An arginine at the start of a target strand is the landmark of this site: its backbone pairs with a strand of the binder, while its side chain forms a salt bridge with the binder's helix. The target is a Roadblock/LC7 domain-containing protein from Halobacterium, and the design is a 69-residue minibinder. All structures and outcomes here are computed predictions, not experimental measurements.

Target sequence: MASAALNSNEVQAYVYDHAQDGFRGLAVYDGDDLNVRYTRTDIEADVRERLNSVHDCIQSARRAAEDSDGDCWNPLCAGRASIQLWDDAALMHLRPDQSPSVERGILVELDPRVAASCADFVSSVEEIVVDES

Starting binder: PLPFGITVDGMSINLYKRKGDNIMEIILNYKIKGEYRQRISKIPYDPEEESELLKEAIDLWLELKELQQ

Computed backbone of the complex, before any changes:
Amino acid sequence: MASAALNSNEVQAYVYDHAQDGFRGLAVYDGDDLNVRYTRTDIEADVRERLNSVHDCIQSARRAAEDSDGDCWNPLCAGRASIQLWDDAALMHLRPDQSPSVERGILVELDPRVAASCADFVSSVEEIVVDES
Amino acid sequence: PLPFGITVDGMSINLYKRKGDNIMEIILNYKIKGEYRQRISKIPYDPEEESELLKEAIDLWLELKELQQ
């Protein structure tokens, strides 16, 4: 019924409940500051490295857009939400707004087999709130 | 650099909501066996339908991956 706004803690809780062991990691970023909030303990170093690499790519794309005309988008970070699927991983990127100037977001790495069950909330949520003091 | 211009098989799903006309847009970009495909769906605001399209895309990818195994 009500239009939902989810903060990063609520996103984390939702994914944890629906993905179980398929929930590999979650990070929240604000500009150049990336905060990894969760990793599955057996793969922590690998997940941290991948999320940092993705964050670097997102920041590079954002800066390029600011320098030229704001139209240089990578599919990884386009739209209000994106889901990338490969053989061995799924990456979900959630943003408060689909504007190229938005500097905040949530990154979630998943086992591809659980991605569909974790996707429901993305379509029903009208706002993602990244600020968690 | 970003993994844009993917050299391996994969699927990218991007979700947009157009302000003003209440249209949801779903863009799928996928590469399977070296062939690139794009599919764009534009629907009136309907989160349940968008969710079903998203799940169908993800399930399609998983099905195609299993057939390759």

That arginine is R80. At the start, binder M11, I13 and L15 make backbone hydrogen bonds along the target strand from L85 to R80. On the binder's helix, L54, I58, W61 and L62 cover a largely nonpolar target patch that includes I83, L85, W86, P112 and A119, with polar contacts at either end. Throughout, residues numbered up to 69 are the binder's, and higher numbers are the target's.

The first variant is K17P, and relative to the starting design, predicted binding improves. In the loop after the binder's first strand, K17 forms a salt bridge with target E126 and a backbone hydrogen bond to Q98. Proline gives up both and rests against R80 and Q98, while binder Y45 gains a hydrogen bond to R80. Because proline restricts the backbone, a better-held loop may outweigh the lost polar contacts. K17P is carried forward.

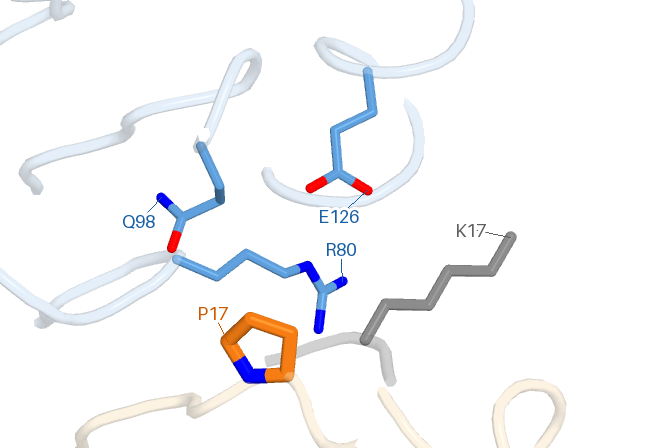
K17P beside target R80, Q98 and E126, with the old side chain gray, the new one orange and target residues blue. Only one of the repeated predictions is pictured each time, with dashes for its possible hydrogen bonds; a bond that most other predictions lack is treated as absent in the text.

The D9E/S12T/L54I variant shows better predicted binding than the best design so far. On the strand, position 9 still only grazes target W86, and T12 trades serine's hydrogen bond to Q84 for packing. On the helix, I54 keeps A119 but leaves I83, against which binder I13 now packs. Threonine's preference for strands may help, though no replacement can be credited alone. All three join K17P in the best design so far.

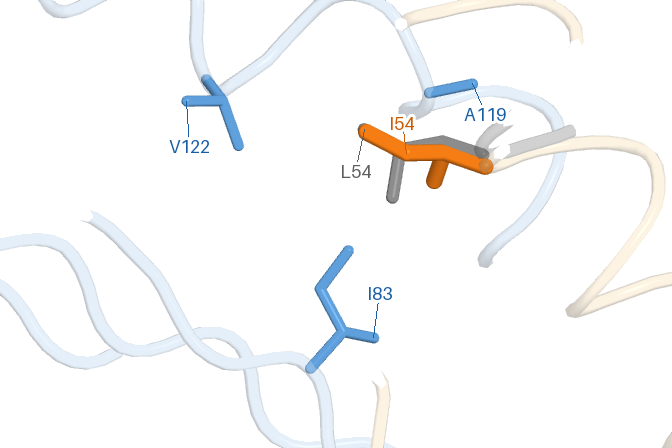
L54I with target I83, A119 and V122.

Carrying S51L/L62N/E63K, the binder is predicted to fall far short of the best design so far. All three positions lie on the helix: S51 hydrogen-bonds to target D120, L62 lies against P112 and R113, and E63 has no lasting contact. The variant cannot be placed reliably, so its contacts are unknown. Removing a hydroxyl at one end and making a nonpolar contact polar at the other could each be costly.

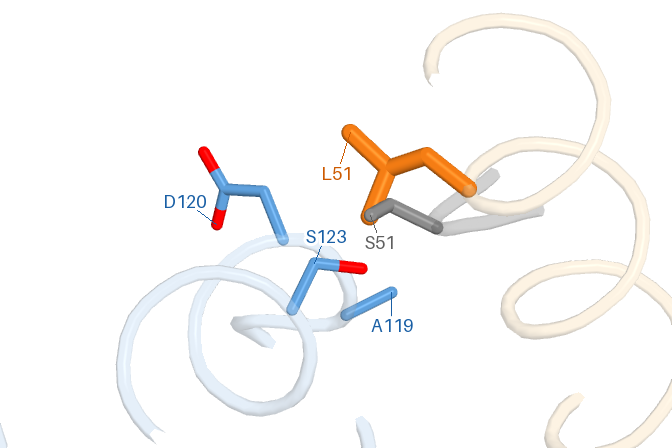
S51L with target A119, D120 and S123.

If the binder takes on K33D/K42R/K65V, its engagement with the target is expected to be severely impaired. Loop residue K33 and strand residue K42 have no steady target partner, whereas K65 on the helix forms a salt bridge with D87. No dependable pose emerges. Losing that bridge is a plausible cause, but this variant cannot separate it from the other replacements.

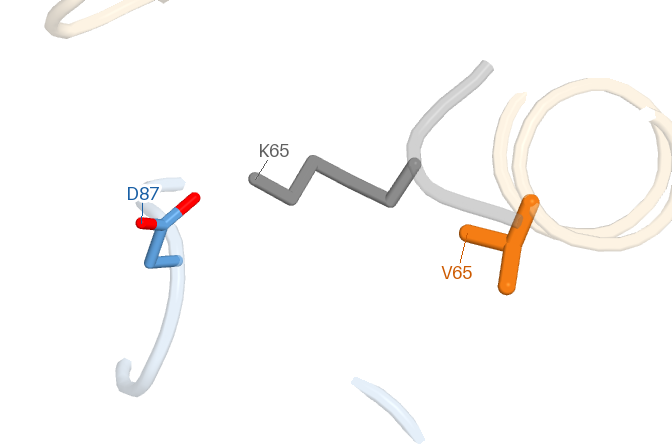
K65V near target D87, with the variant laid onto the earlier design's pose.

For the P17R/I32E/W61F variant, predicted affinity falls sharply, and the binding geometry is uncertain. Helix residue W61 normally covers target L85 and W86, and phenylalanine offers less surface for the job. The variant also removes the loop proline and puts a charge at strand position 32, which has no regular target contact. Lost packing or a less stable binder could contribute.

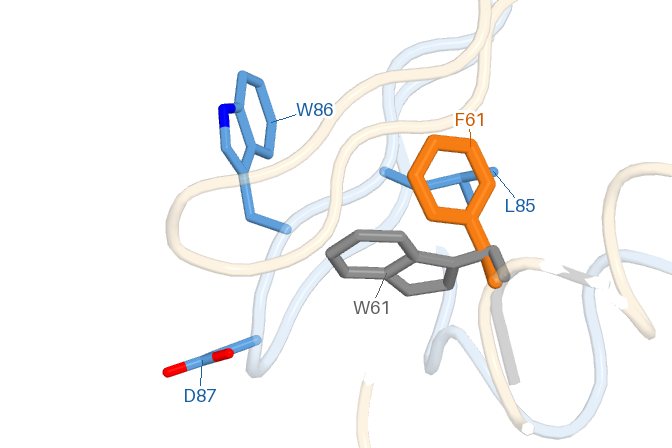
W61F near target L85, W86 and D87, with the variant laid onto the earlier design's pose.

K65V alone greatly weakens predicted binding, again leaving no reliable pose. Lysine both lies against target D87 and pairs with its negative charge; valine is short, uncharged and less comfortable in a helix. This replacement is thus enough to cause a large loss without K33D or K42R, which suggests that reach and positive charge matter here.

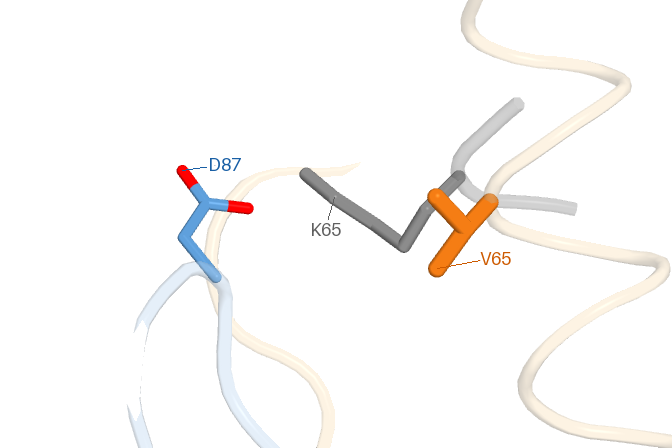
K65V alone, overlaid on the earlier design's pose beside target D87.

Next is T12S/P17R/I54L, for which predicted binding deteriorates greatly. S12 regains its hydrogen bond to target Q84, R17 forms a salt bridge with E126, and L54 touches I83, A119 and V122. Each contact looks attractive, yet the pose shifts, separating binder N14 from S82 and binder R18 from R80. Local gains evidently need to be judged alongside what moves elsewhere.

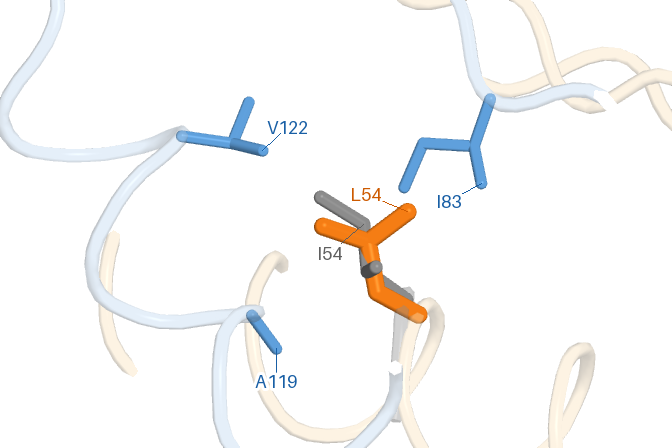
I54L with target I83, A119 and V122.

The I13L/R18K/K55L variant shows much poorer predicted binding. L13 preserves the backbone pairing and packing with target I83, and helix position 55 is marginal before and after. The clearest change is in the loop, where R18 lies against R80 and bridges to E126, but K18 holds neither. The pose also shifts. Lysine may be a poor substitute for arginine's broad, flat tip, although its effect is not isolated.

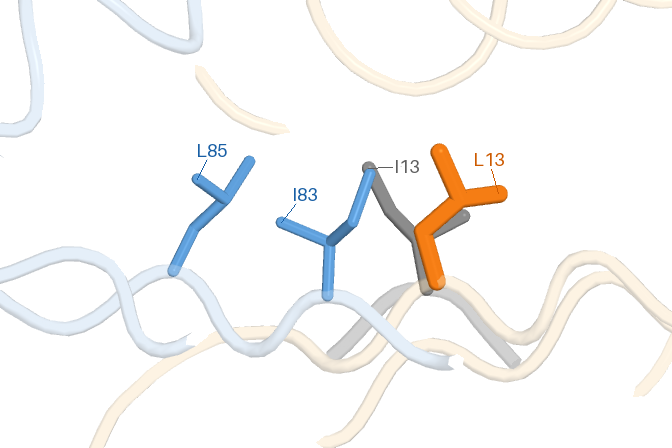
I13L with target I83 and L85.

With L15V/E50I/I54Q, the binder underperforms the best design so far by a wide margin in modelled binding. V15 keeps the strand's backbone hydrogen bonds but loses leucine's packing against target R80, A81 and V122. I50 cannot maintain the salt bridge to R80, and polar Q54 meets V122 in place of A119. Nonpolar fit and charge pairing probably suffer together.

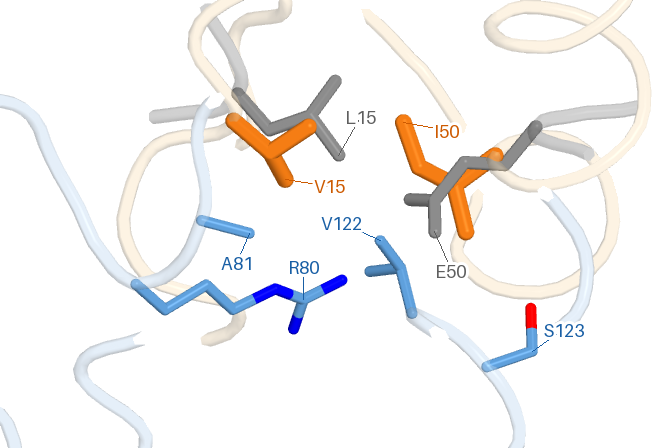
L15V and E50I with target R80, A81, V122 and S123.

If the binder takes on G10S, its engagement is predicted to be strongly impaired. Glycine on the first strand only brushes target L85. Serine adds contact with W86, but farther along, binder N14 loses its bond to S82, and L15 and R18 stop packing against R80. Glycine's small size or backbone freedom may let the whole strand settle into place.

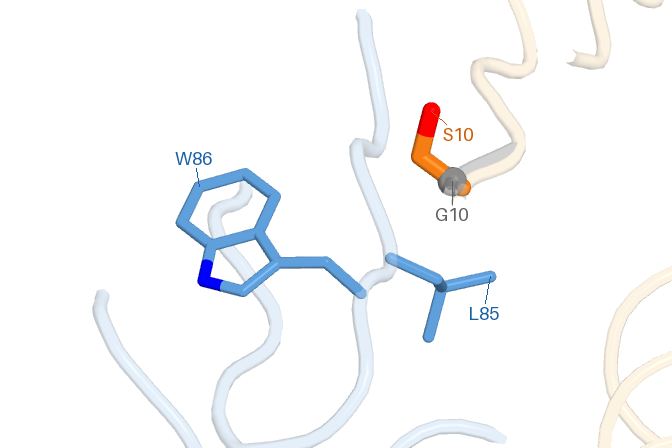
G10S with target L85 and W86.

For the P17I/S41P/D59E variant, computed affinity falls steeply. Direct contacts explain little: I17 skims target R80, position 41 stays out of the interface, and position 59 remains just within reach of A116. The pose nevertheless shifts, and binder L15 loses its packing with R80 and V122. Removing proline from the loop, or introducing it into the third strand where it could disrupt backbone bonding, may alter the binder's shape.

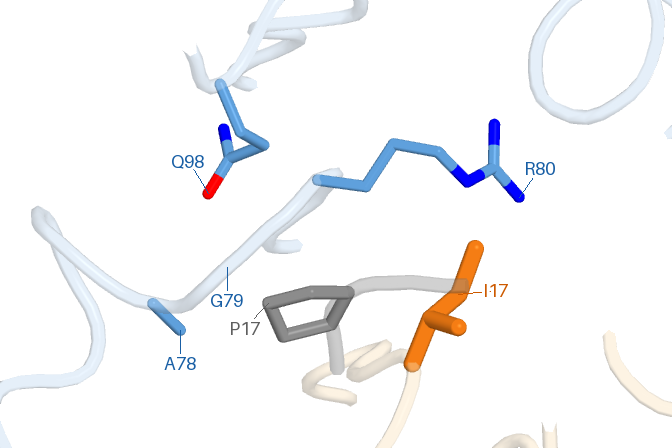
P17I with target A78, G79, R80 and Q98.

T12K/P17Y/R18W weakens predicted binding, and the binder adopts a different pose. K12 leaves target Q84 for a salt bridge with D88, while W18 settles against A78, G79 and S82. Y17 now pairs its backbone with I83, formerly the partner of binder I13. The target strand can apparently accept another alignment, though this one is less favorable.

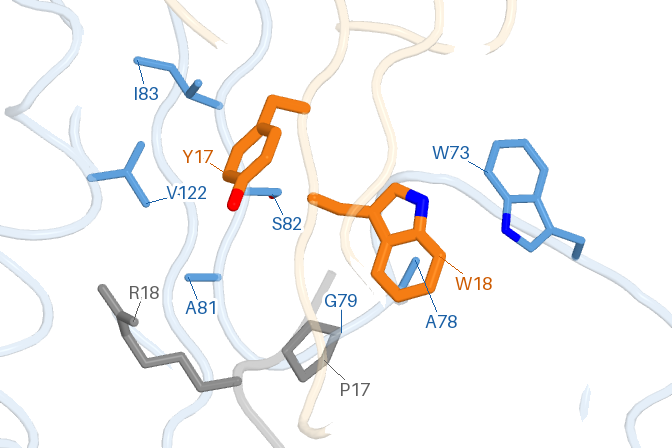
R18W and P17Y near target A78, G79, S82 and I83, with the old binder laid onto the new pose.

With L15F/E50S/D59L, predicted binding deteriorates markedly. F15 retains the backbone pairing and contacts target A81, I83 and V122, and L59 settles on A116. However, S50 cannot form glutamate's salt bridge with R80, and in the shifted pose neither F15 nor binder R18 packs against that arginine. Added nonpolar surface does not seem to compensate for loosening the contacts around R80.

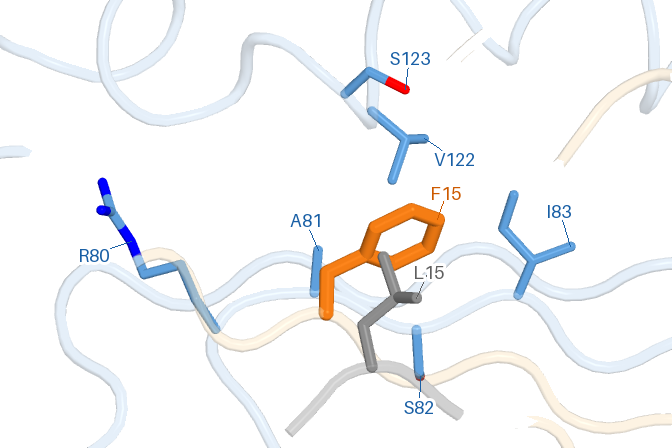
L15F with target R80, A81, I83 and V122.

The D59E variant shows essentially unchanged predicted binding. Either acid on the helix makes only glancing contact with target A116, so the extra methylene has little to do. This suggests that the loss with P17I/S41P/D59E comes mainly from its other replacements. The best design so far keeps D59.

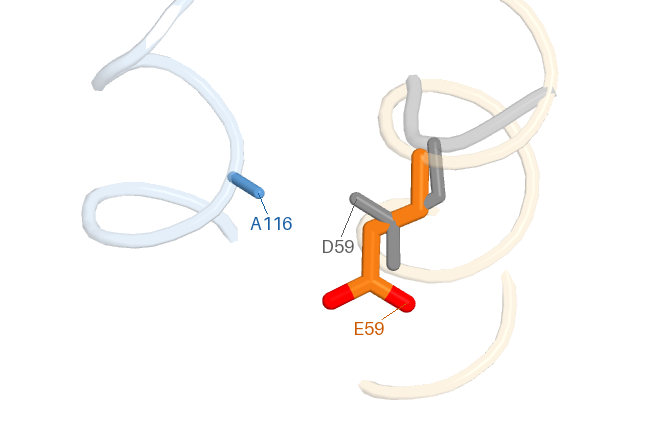
D59E with target A116.

Carrying P17K/R18K/S51A, the binder underperforms the best design so far in predicted binding. K17 recovers the backbone hydrogen bond to target Q98, but K18 gives up arginine's contacts with R80 and E126. A51 sits against A119 and D120 without the hydroxyl that bonds to D120. Any of these could contribute, and the result agrees with the earlier preference for proline over lysine at 17.

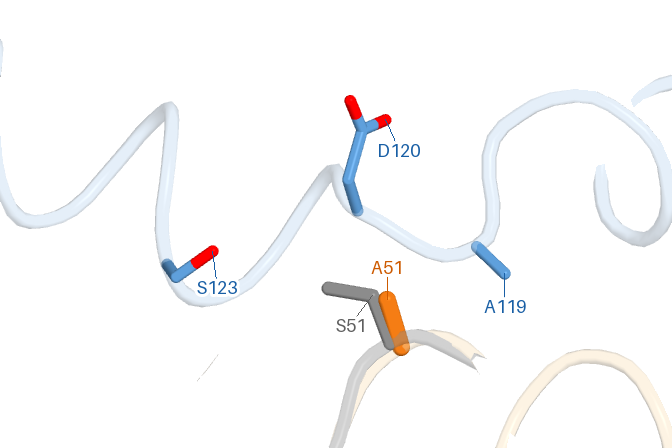
S51A with target A119, D120 and S123.

If the binder takes on P17L, its engagement is expected to be greatly impaired, and no trustworthy pose is found. In the best design so far, P17 only lightly touches target A78, G79, R80 and Q98. So large a loss from so lightly engaged a position suggests that proline works by shaping the loop, a role leucine's nonpolar bulk cannot fill.

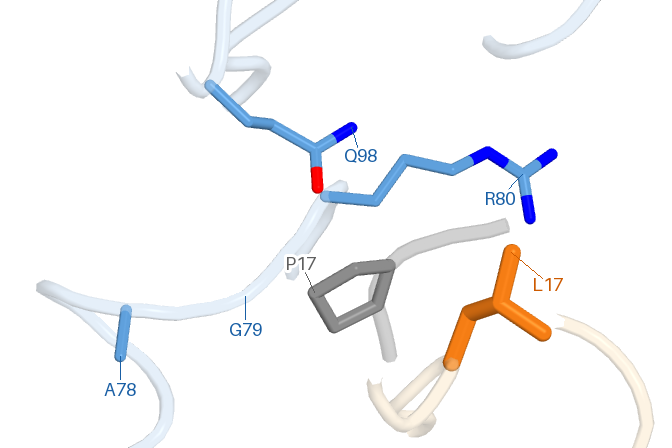
P17L near target A78, G79, R80 and Q98, with the variant laid onto the earlier design's pose.

For the Y45Q variant, predicted affinity falls. Tyrosine reaches from a binder loop to hydrogen-bond with target R80, whereas the shorter, more flexible glutamine finds no stable partner. Binder R18 also loses its packing against R80 and its salt bridge with E126. Y45 may therefore help organize this cluster of charged side chains.

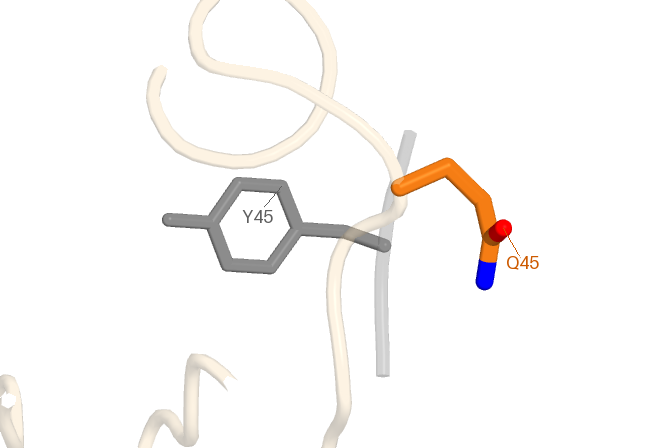
Y45Q, with the old binder laid onto the new pose.

N14Q weakens predicted binding substantially. Asparagine on the first strand touches target P75 and hydrogen-bonds to S82; glutamine keeps only the P75 contact. The pose shifts, parting binder L15 from V122 and binder Y45 from R80. Since both side chains end in an amide, the likely difficulty is glutamine's extra length.

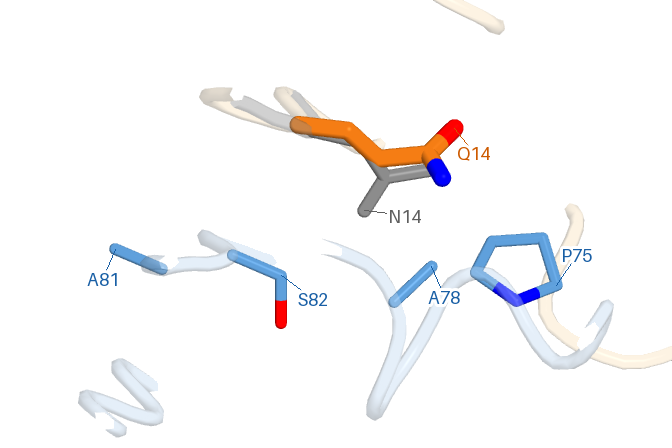
N14Q with target P75, A78, A81 and S82.

With E50K, predicted binding deteriorates sharply. Reversing this charge on the helix exchanges the salt bridge to target R80 for bridges to E126 and E127 and contact with S123. Meanwhile the binder's strand loses side-chain contacts from T12 to Q84, N14 to S82 and L15 to R80. Pairing with R80 appears more valuable at this position than pairing with the nearby acids.

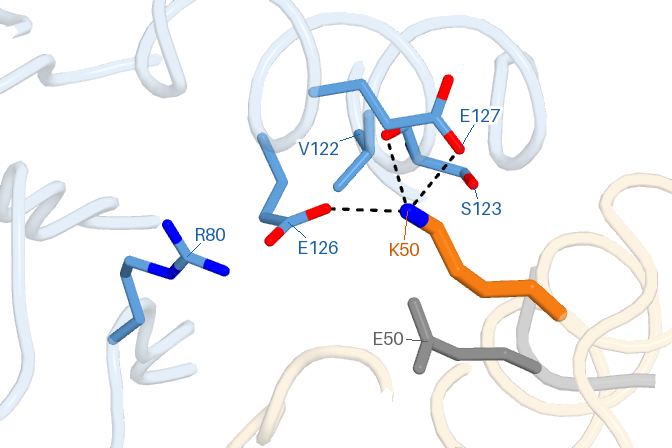
E50K with target R80, S123, E126 and E127.

The best design overall carries D9E/S12T/K17P/L54I. It is predicted to bind far better than the starting design, and its interface is modelled with confidence.

Final binder: PLPFGITVEGMTINLYPRKGDNIMEIILNYKIKGEYRQRISKIPYDPEEESELIKEAIDLWLELKELQQ

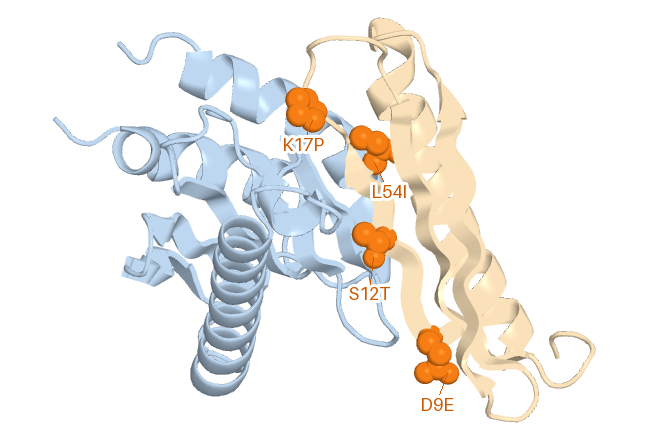
The whole final complex, with the target pale blue, the binder pale orange and side chains that differ from the start as orange spheres.

The predictions favor a binder that pairs a strand with the target's R80 to L85 stretch and lays a helix over the neighboring patch. On the binder's strand, that means nonpolar M11, I13 and L15, glycine at 10, and a short amide at 14 for target S82. On the helix, nonpolar I54, I58, W61 and L62 supply the packing, flanked by a small hydroxyl at 51 for target D120 and a long, positive side chain at 65 for target D87. The evidence is most direct for G10, N14 and K65, which are tested singly. E9, T12 and I54 are supported only as a group, and M11 and I58 only by their modelled contacts.

Around target R80, the predictions favor an acid at binder position 50, tyrosine at 45, proline at 17 and, less certainly, arginine at 18 reaching to target E126. They argue against replacing the loop proline, enlarging positions 10 or 14, reversing the charge at 50 or removing it at 65. Above all, they disfavor new contacts that come at the expense of those around R80 and S82.